User: The target is a bacterial dihydrofolate reductase: MTQISSTKIDLVVACDLNRGIGKENGLPWRLPGDMKHFRELTSNVEDPAKRNAVLMGRKTWESIPTKFRPLPNRTNVVLTRNTAYQLDSTVLKATSIDSAIEQLAALQIEKYFIIGGAHLYEQAVNHPSCNFLYLTQIDERFECDVFFPNFEPLFTLISTSKTFDENGIRFCFKKFQRNHQE
The starting minibinder is: MDKILAYAFYDHFFGPDGEPTLESYEKLVEFYNENKDEMDKEEREFFLFIIKYVKKLLEEREQ

Predicted complex (target, then binder):
């Protein structure tokens, strides 16, 4: 399938100074600017006839309250090895990143975003199709028990935004590109 | 995954431009009041924070 071989996946994450992305039952930070950034980044398309896809693990999907899922205006894909997992007909189910890309090839998808959780991020950073990492760098250390992979040896920093300050928390948006994989 | 809750929530309550409206504020308050007993402390603090944030933005637009 030629579409699969040329398809690129991008990662989207917000993390603290220790690559922390979350803590049980809690939101380590409250950043409206990051919330808006995520929506704009993952929703915006150059071709209005297309949509972006957001790929997530089952636990990430389940953490979204029923009333707020699927994420609007994007094709939602839930990755799970449980083929019997029940999903609404508007949500795609896939067993792997590769099978998700294959299913999405028949749709008008512009960009493919990996949005979590930690297990899926670990698969994605080493995936042959991995391209950009859109990282919100929060300039503080929080008590986290879930982390983004040790990505820095695998990526090259492309750009950094200005620093924003919300509620006494500084952050900026960084873009990395995956280093060439043989 | 805590950040995806915040993202999904932002998407659900704000308009196409990512800007709050009076309608989105009212939906946000209604949702909070209907569900707050099922939330933990951190979730309630998050919702109250966003309610205050949206209210402040709407007031600033009214000048």
């Amino acid at each position: 399938m030629t579409q699969i071989s040329s398809t690129k996946i991008d990662l989207v994450v917000a993390c603290d100074l220790n690559r922390g992305i979350g803590k049980e039952n809690g939101l380590p930070w409250r950043l409206p600017g990051d919330m808006k950034h995520f929506r704009e980044l993952t929703s915006n398309v150059e071709d209005p006839a297309k949509r972006n896809a957001v790929l997530m693990g089952r636990k990430t999907w389940e953490s979204i309250p029923t009333k707020f899922r699927p994420l609007p205006n994007r094709t939602n894909v839930v990755l799970t090895r449980n083929t019997a997992y029940q999903l609404d007909s508007t949500v795609l189910k896939a067993t792997s990143i590769d099978s998700a890309i294959e299913q999405l090839a028949a749709l008008q998808i512009e960009k493919y975003f990996i949005i979590g959780g930690a297990h899926l991020y670990e698969q994605a950073v080493n995936h042959p199709s991995c391209n950009f990492l859109y990282l919100t760098q929060i300039d503080e250390r929080f008590e986290c028990d879930v982390f983004f992979p040790n990505f820095e040896p695998l990526f090259t920093l492309i750009s950094t935004s200005k620093t924003f300050d919300e509620n006494g928390i500084r952050f900026c948006f960084k873009k990395f590109q995956r280093n060439h994989q043989e | 995954m805590d950040k995806i809750l915040a993202y999904a929530f932002y998407d659900h309550f704000f308009g196409p431009d990512g800007e709050p409206t009076l309608e989105s504020y009212e939906k946000l308050v209604e949702f909070y009041n209907e569900n707050k007993d099922e939330m933990d402390k951190e979730e309630r603090e998050f919702f109250l924070f966003i309610i205050k944030y949206v209210k402040k933005l709407l007031e600033e637009r009214e000048q």
Where do they meet?

Advisor: The binder's first helix lies against target Asp34, Met35, Phe38 and Arg39, and reaches the loop carrying Pro65, Lys67 and Phe68. Its third helix covers target Arg30 and Pro32. All structures and binding effects here are computed, not measured.

User: Would p.Glu45Arg/p.Phe46Met outcompete the parent sequence, for now the starting binder?

Advisor: Plausibly not; they are predicted to be evenly matched, so the parent stays. In the third helix, Arg45 replaces a salt bridge to target Arg30 with a like-charge pairing. Met46 preserves the packing on target Arg30 and Met35, though binder Ile50 loses Met35. The contacts don't explain why the charge reversal passes unpunished.

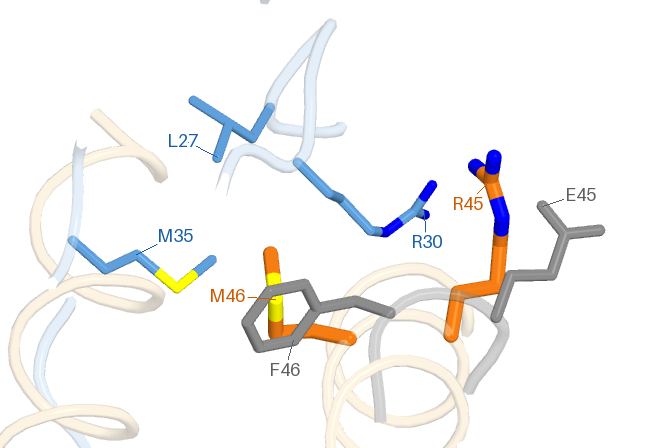
The p.Phe46Met/p.Glu45Arg changes near target Leu27, Arg30 and Met35, with old side chains gray, new ones orange and target residues blue. In every panel, a dashed line is a polar contact in that particular model; a bond that most other predictions lack is treated as absent in the text.

User: Describe how p.Asp2Lys binds compared with the parent sequence.

Advisor: It is predicted to bind about equally, and is not kept. Near the binder's N terminus, Asp2 only grazes target Gly26 and Leu27. The longer lysine rests against both, and binder Lys3 gains a hydrogen bond to the target's Ala14 backbone, apparently to little effect.

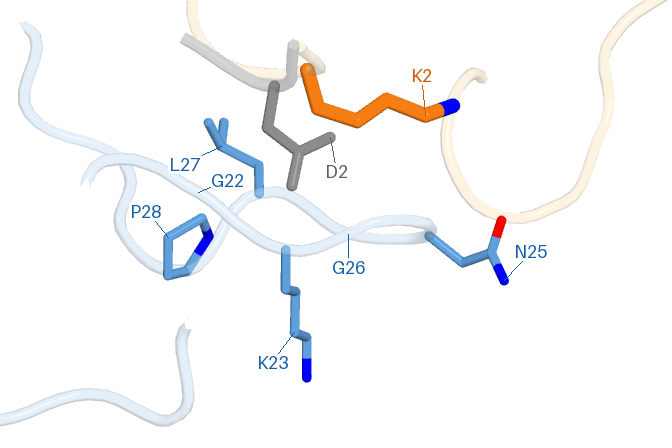
The p.Asp2Lys change beside target Gly26 and Leu27.

User: True or false: p.Phe14Tyr/p.Phe49Arg binds less tightly than the parent sequence.

Advisor: True in the predictions, so the parent stays. The binder's loop residue Phe14 hardly reaches target Arg39, whereas Phe49 in the third helix lies against target Arg30, Pro32 and Asn167. No reliable complex emerges, and this design cannot apportion the blame.

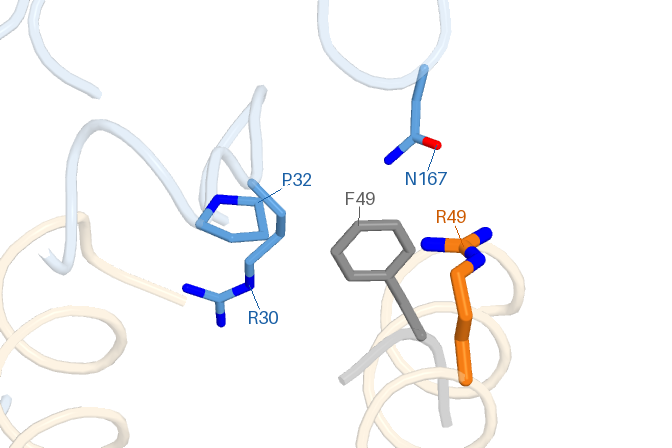
The p.Phe49Arg change with target Arg30, Pro32 and Asn167.

User: Would p.Asp2Ile/p.Tyr53Val outcompete the parent sequence?

Advisor: No, it is predicted to lose, and is dropped. Binder Asp2 has little contact to give up, but Tyr53 in the third helix covers target Pro32. Aromatic rings pack well on proline, and valine may be too short, though that is a guess with paired changes and no dependable pose.

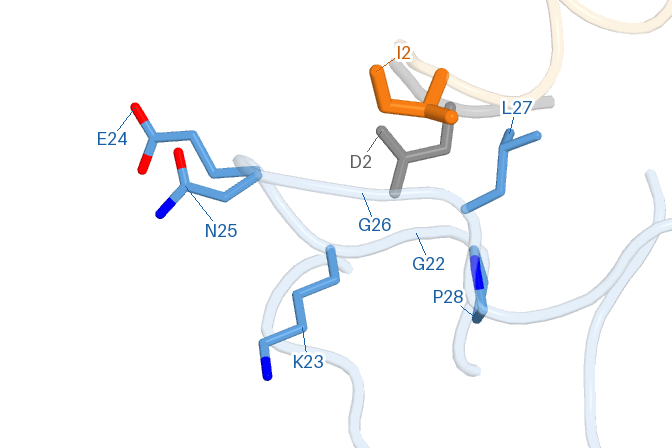
The p.Asp2Ile change near target Gly26 and Leu27.

User: How does p.Tyr7Gln/p.Tyr53Leu compare?

Advisor: It is expected to bind more weakly, so the parent stands. Tyr7, in the binder's first helix, hydrogen-bonds to target Asp34 and packs against Asp34, Met35 and Phe38. Its ring goes along with the one over target Pro32, and the binder cannot be placed reliably. Either loss could be responsible.

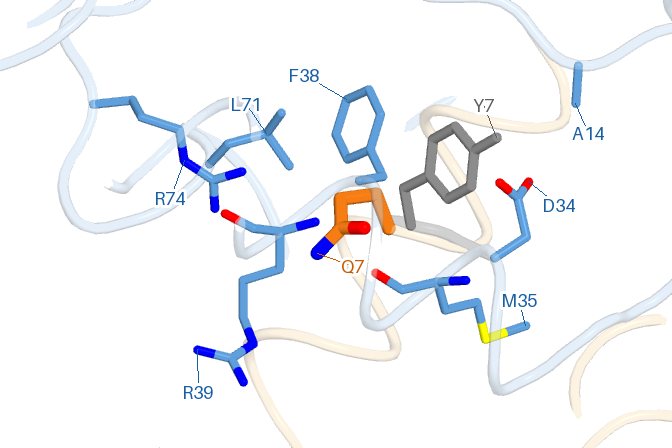
The p.Tyr7Gln change among target Asp34, Met35 and Phe38.

User: True or false: p.Glu19Gln binds less tightly than the parent sequence.

Advisor: False; predicted binding is roughly equal, and the parent stays. Neutralizing this binder loop residue removes its salt bridge to target Lys36, while binder Glu42 gains a hydrogen bond to the target's Gly26 backbone. The bridge seems dispensable, as surface charge pairs often are.

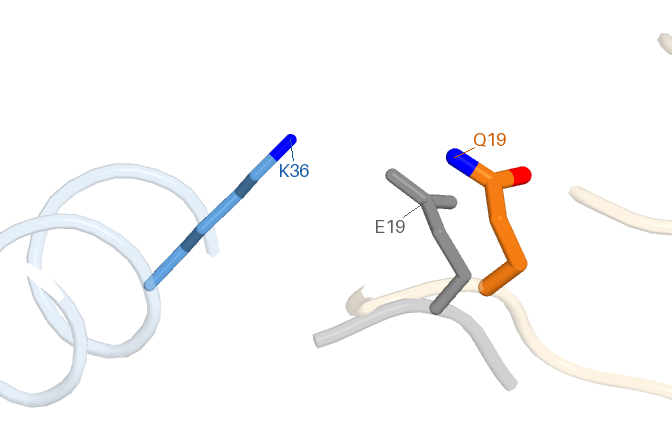
The p.Glu19Gln change beside target Lys36.

User: Would p.Tyr7Leu outcompete the parent sequence?

Advisor: No, the predictions have it losing, and it is discarded. This single change is enough to leave the binding pose uncertain. Leucine is hydrophobic but offers no hydroxyl for target Asp34 and no ring for Met35 and Phe38, which suggests that greasiness alone is insufficient here.

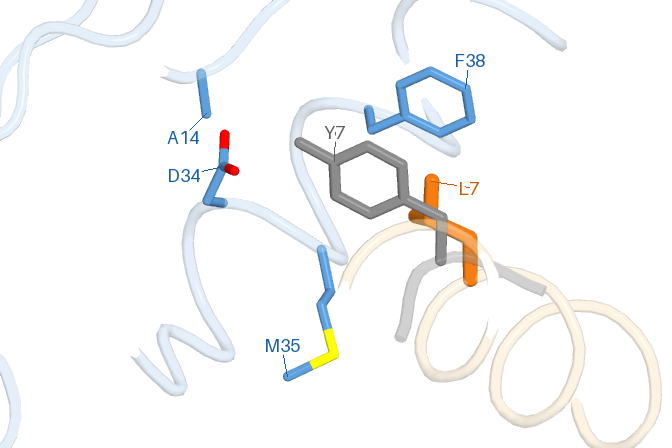
The p.Tyr7Leu change with target Asp34, Met35 and Phe38.

User: Describe the binding of p.Phe49Arg on its own.

Advisor: It is modelled as weaker than that of the parent sequence, which stays. Again no trustworthy pose appears, so this change could account for the earlier loss alongside p.Phe14Tyr. It probably sacrifices nonpolar packing on target Pro32 while bringing positive charge up to Arg30.

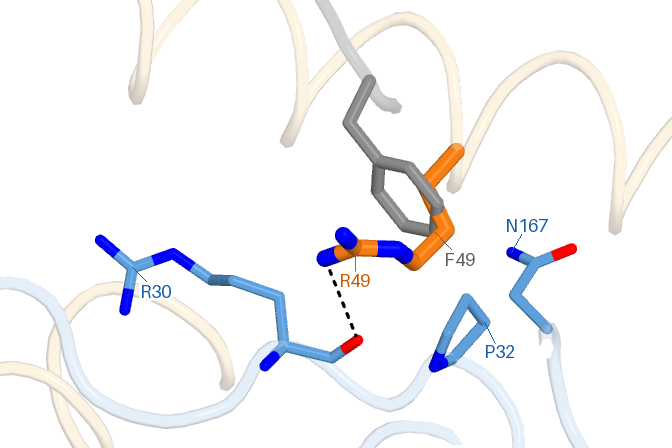
The p.Phe49Arg change facing target Arg30, Pro32 and Asn167.

User: True or false: p.His12Tyr binds less tightly than the parent sequence.

Advisor: False; it is predicted to bind more tightly and becomes the parent. In the first helix, His12 touches only target Phe68, while tyrosine spans Lys67 too. The larger ring plausibly suits both the aromatic neighbor and lysine's hydrocarbon stem. Elsewhere, binder Glu42 gains a hydrogen bond to the target's Leu27 backbone, and binder Glu19 nears the like-charged target Glu40.

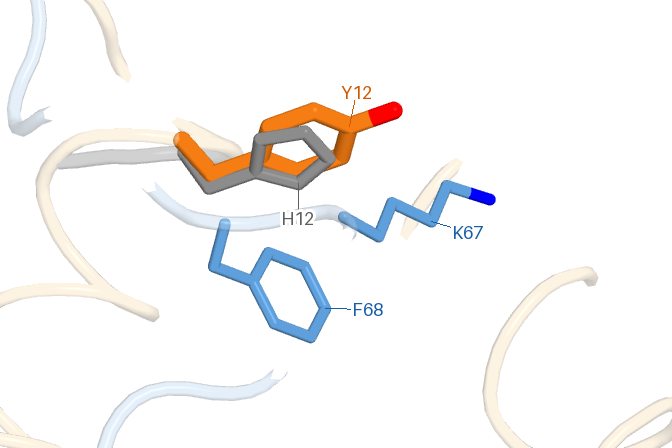
The p.His12Tyr change against target Lys67 and Phe68.

User: Would p.Leu5Ser/p.Tyr12Lys/p.Phe31Tyr/p.Phe49Val outcompete this parent sequence?

Advisor: No, it is expected to lose, and is set aside. Binder Ser5 trades packing on target Pro65 for a hydrogen bond to the Ser63 backbone. Lys12 keeps target Phe68 but loses Lys67, and Tyr31, in the second helix, swaps packing on both for a hydrogen bond to Lys67. Val49 still meets target Arg30 and Pro32. Reduced nonpolar coverage may be the cost, but no change is isolated.

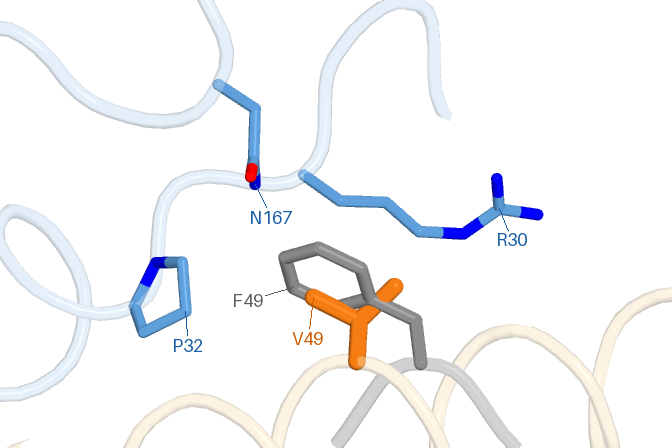
The p.Phe49Val change near target Arg30, Pro32 and Asn167.

User: How does p.Glu45Arg alone compare?

Advisor: Its predicted binding is weaker, so the parent stays. The salt bridge to target Arg30 gives way to like charges, and new links from binder Glu42 to Arg30 and Tyr12 to target Lys67 do not make up the difference. Repulsion is a likely cause, but since the change was tolerated with Met46 in the earlier parent, its cost seems to depend on context.

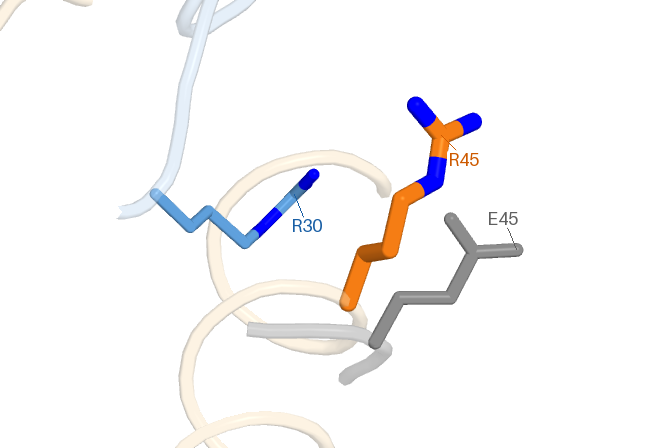
The p.Glu45Arg change beside target Arg30.

User: True or false: p.Leu22Glu binds less tightly than the parent sequence.

Advisor: False; computed binding is about the same, and the change is not kept. Neither residue at this position in the binder's second helix makes lasting contact with the target, which probably explains the indifference.

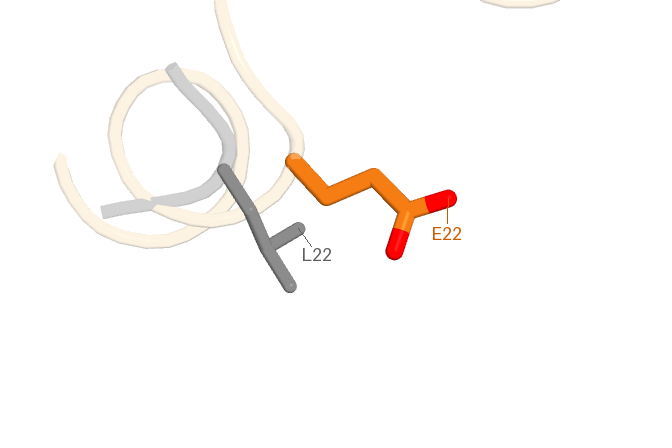
The p.Leu22Glu change, with no target residue close enough to be drawn.

User: Would p.Ala6Gln/p.Phe9Tyr outcompete the parent sequence?

Advisor: Yes, it is predicted to win, and becomes the parent. Both changes lie in the first helix. Gln6 retains alanine's contact with target Met35 and reaches far enough to hydrogen-bond to the Trp29 backbone. Tyr9 keeps target Phe68 and adds Pro65. These gains seem to outweigh binder Tyr10 losing target Arg39 and Glu42 losing Leu27, though the credit cannot be divided.

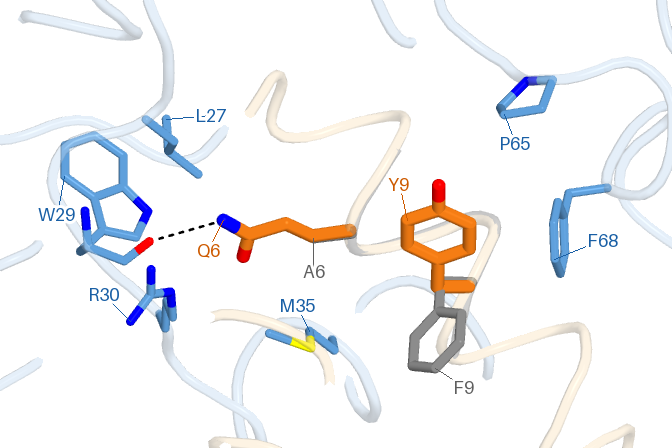
The p.Ala6Gln/p.Phe9Tyr changes with target Trp29, Met35, Pro65 and Phe68.

User: Describe how p.Phe14Met binds compared with that parent sequence.

Advisor: It binds more tightly in the predictions and is carried forward. Like phenylalanine, methionine only brushes target Arg39, so its own contacts don't explain the gain. The effect may be indirect: binder Asp11 gains a salt bridge to Arg39 as binder Gly18 loses a backbone hydrogen bond to it.

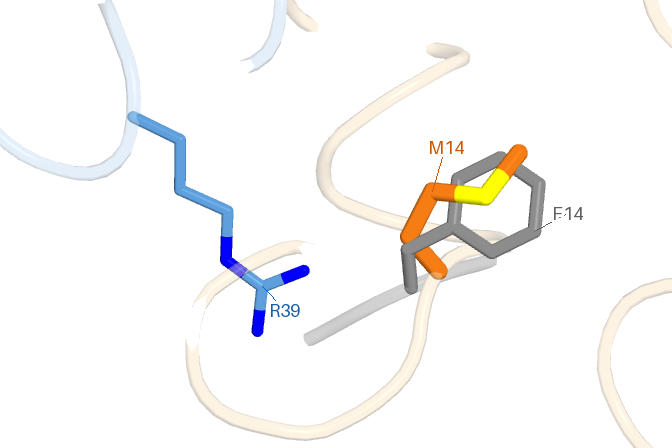
The p.Phe14Met change near target Arg39.

User: True or false: p.Asp2Ser/p.Lys3Gln/p.Phe31Tyr/p.Glu42Asp binds less tightly than the parent sequence.

Advisor: False; tighter binding is predicted, making this the parent. Binder Ser2 turns a packing contact with target Ser63 into a hydrogen bond. Gln3 stays against target Leu27 and bonds to Trp29, giving up lysine's hydrogen bonds to Tyr121 and the Ile115 backbone. Tyr31 packs on target Phe68 as phenylalanine does. In the third helix, Asp42 forms a salt bridge with target Arg30, which glutamate only skims in the parent. Better polar pairing may help, but the changes are judged only together.

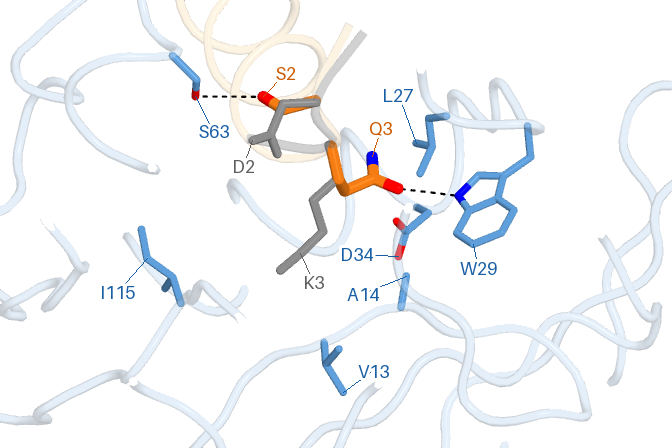
The p.Lys3Gln/p.Asp2Ser changes with target Leu27, Trp29 and Ser63.

User: Would p.Gln3Glu/p.Tyr7Leu/p.Asp11Glu/p.Phe46Leu outcompete the parent sequence?

Advisor: No, it is predicted to lose by a wide margin, so the parent stays. Binder Glu3 loses target Leu27 and Trp29 and puts negative charge near Asp34. Leu7 keeps target Met35 and Phe38 but loses Asp34. Glu11 holds the salt bridge to target Arg74 but not to Arg39, and Leu46 no longer reaches Met35. Binder Glu19 and Asp42 also lose their salt bridges. Leu7 is unfavorable alone, but the others may contribute.

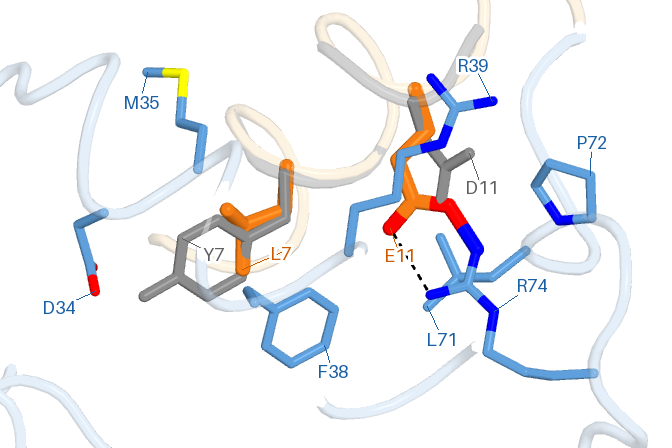
The p.Asp11Glu/p.Tyr7Leu changes among target Asp34, Met35, Phe38, Arg39 and Arg74.

User: How does p.Phe46Ala compare?

Advisor: It is expected to bind far more weakly, and is dropped. Alanine loses the binder's Phe46 contact with target Met35 and scarcely meets Arg30. Binder Phe49 picks up Met35, while Gln6 shifts from the target's Trp29 backbone to Arg30, and binder Met1 and Glu19 lose their polar links. A side chain long enough to reach Met35 seems important, consistent with methionine being tolerated earlier.

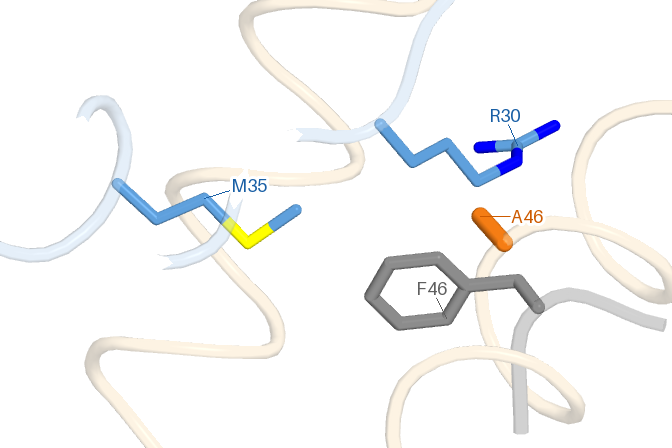
The p.Phe46Ala change near target Arg30 and Met35.

User: True or false: p.Tyr7Pro/p.Tyr12Met/p.Glu19Asp/p.Glu45Leu binds less tightly than the parent sequence.

Advisor: True, and by a large predicted margin, so the parent stays. No credible pose remains. The changes remove the binder's rings at target Asp34 and Phe68, shorten the partner of Lys36 and take an acid away from Arg30. Proline may also distort the first helix, but its share is unknown.

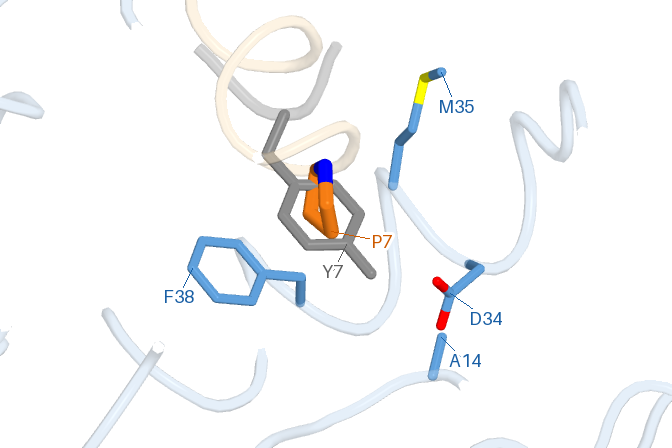
The p.Tyr7Pro change with target Asp34, Met35 and Phe38.

User: Which design is best overall?

Advisor: The best combines p.Asp2Ser/p.Lys3Gln/p.Ala6Gln/p.Phe9Tyr/p.His12Tyr/p.Phe14Met/p.Phe31Tyr/p.Glu42Asp. It is predicted to bind far better than the start, with a confidently modelled interface.

Its sequence is: MSQILQYAYYDYFMGPDGEPTLESYEKLVEYYNENKDEMDKDEREFFLFIIKYVKKLLEEREQ

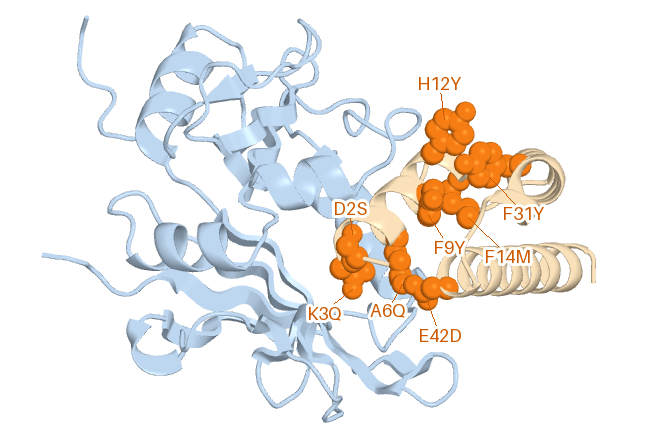
The whole final complex, with the target pale blue, the binder pale orange and side chains that differ from the start as orange spheres.

User: What does this target want from a binder?

Advisor: The predictions favor a nonpolar center with well-placed polar partners. Binder Tyr7 supplies a ring for target Met35 and Phe38 and a hydroxyl for Asp34. Position 46 needs enough bulk to reach Met35. Phe49 and Tyr53 cover target Pro32, although Tyr53 is never changed alone. Aromatics at binder positions 9, 12, 13 and 31 surround target Phe68, with tyrosine preferred over histidine at 12.

Around this, the favored design sets binder Asp11 against target Arg39 and Arg74, and acids at 42 and 45 against Arg30. Neutral hydrogen bonders at 2, 3 and 6 arrive only in combined changes, while Met14 seems to help indirectly. Binder positions 19 and 22 tolerate the single changes tried.

The predictions argue against replacing Tyr7, shrinking Phe46, or aiming arginine at target Arg30 from position 49 or, less consistently, 45. An acid near target Asp34 and proline in the first helix also look risky, though each appears only alongside other changes.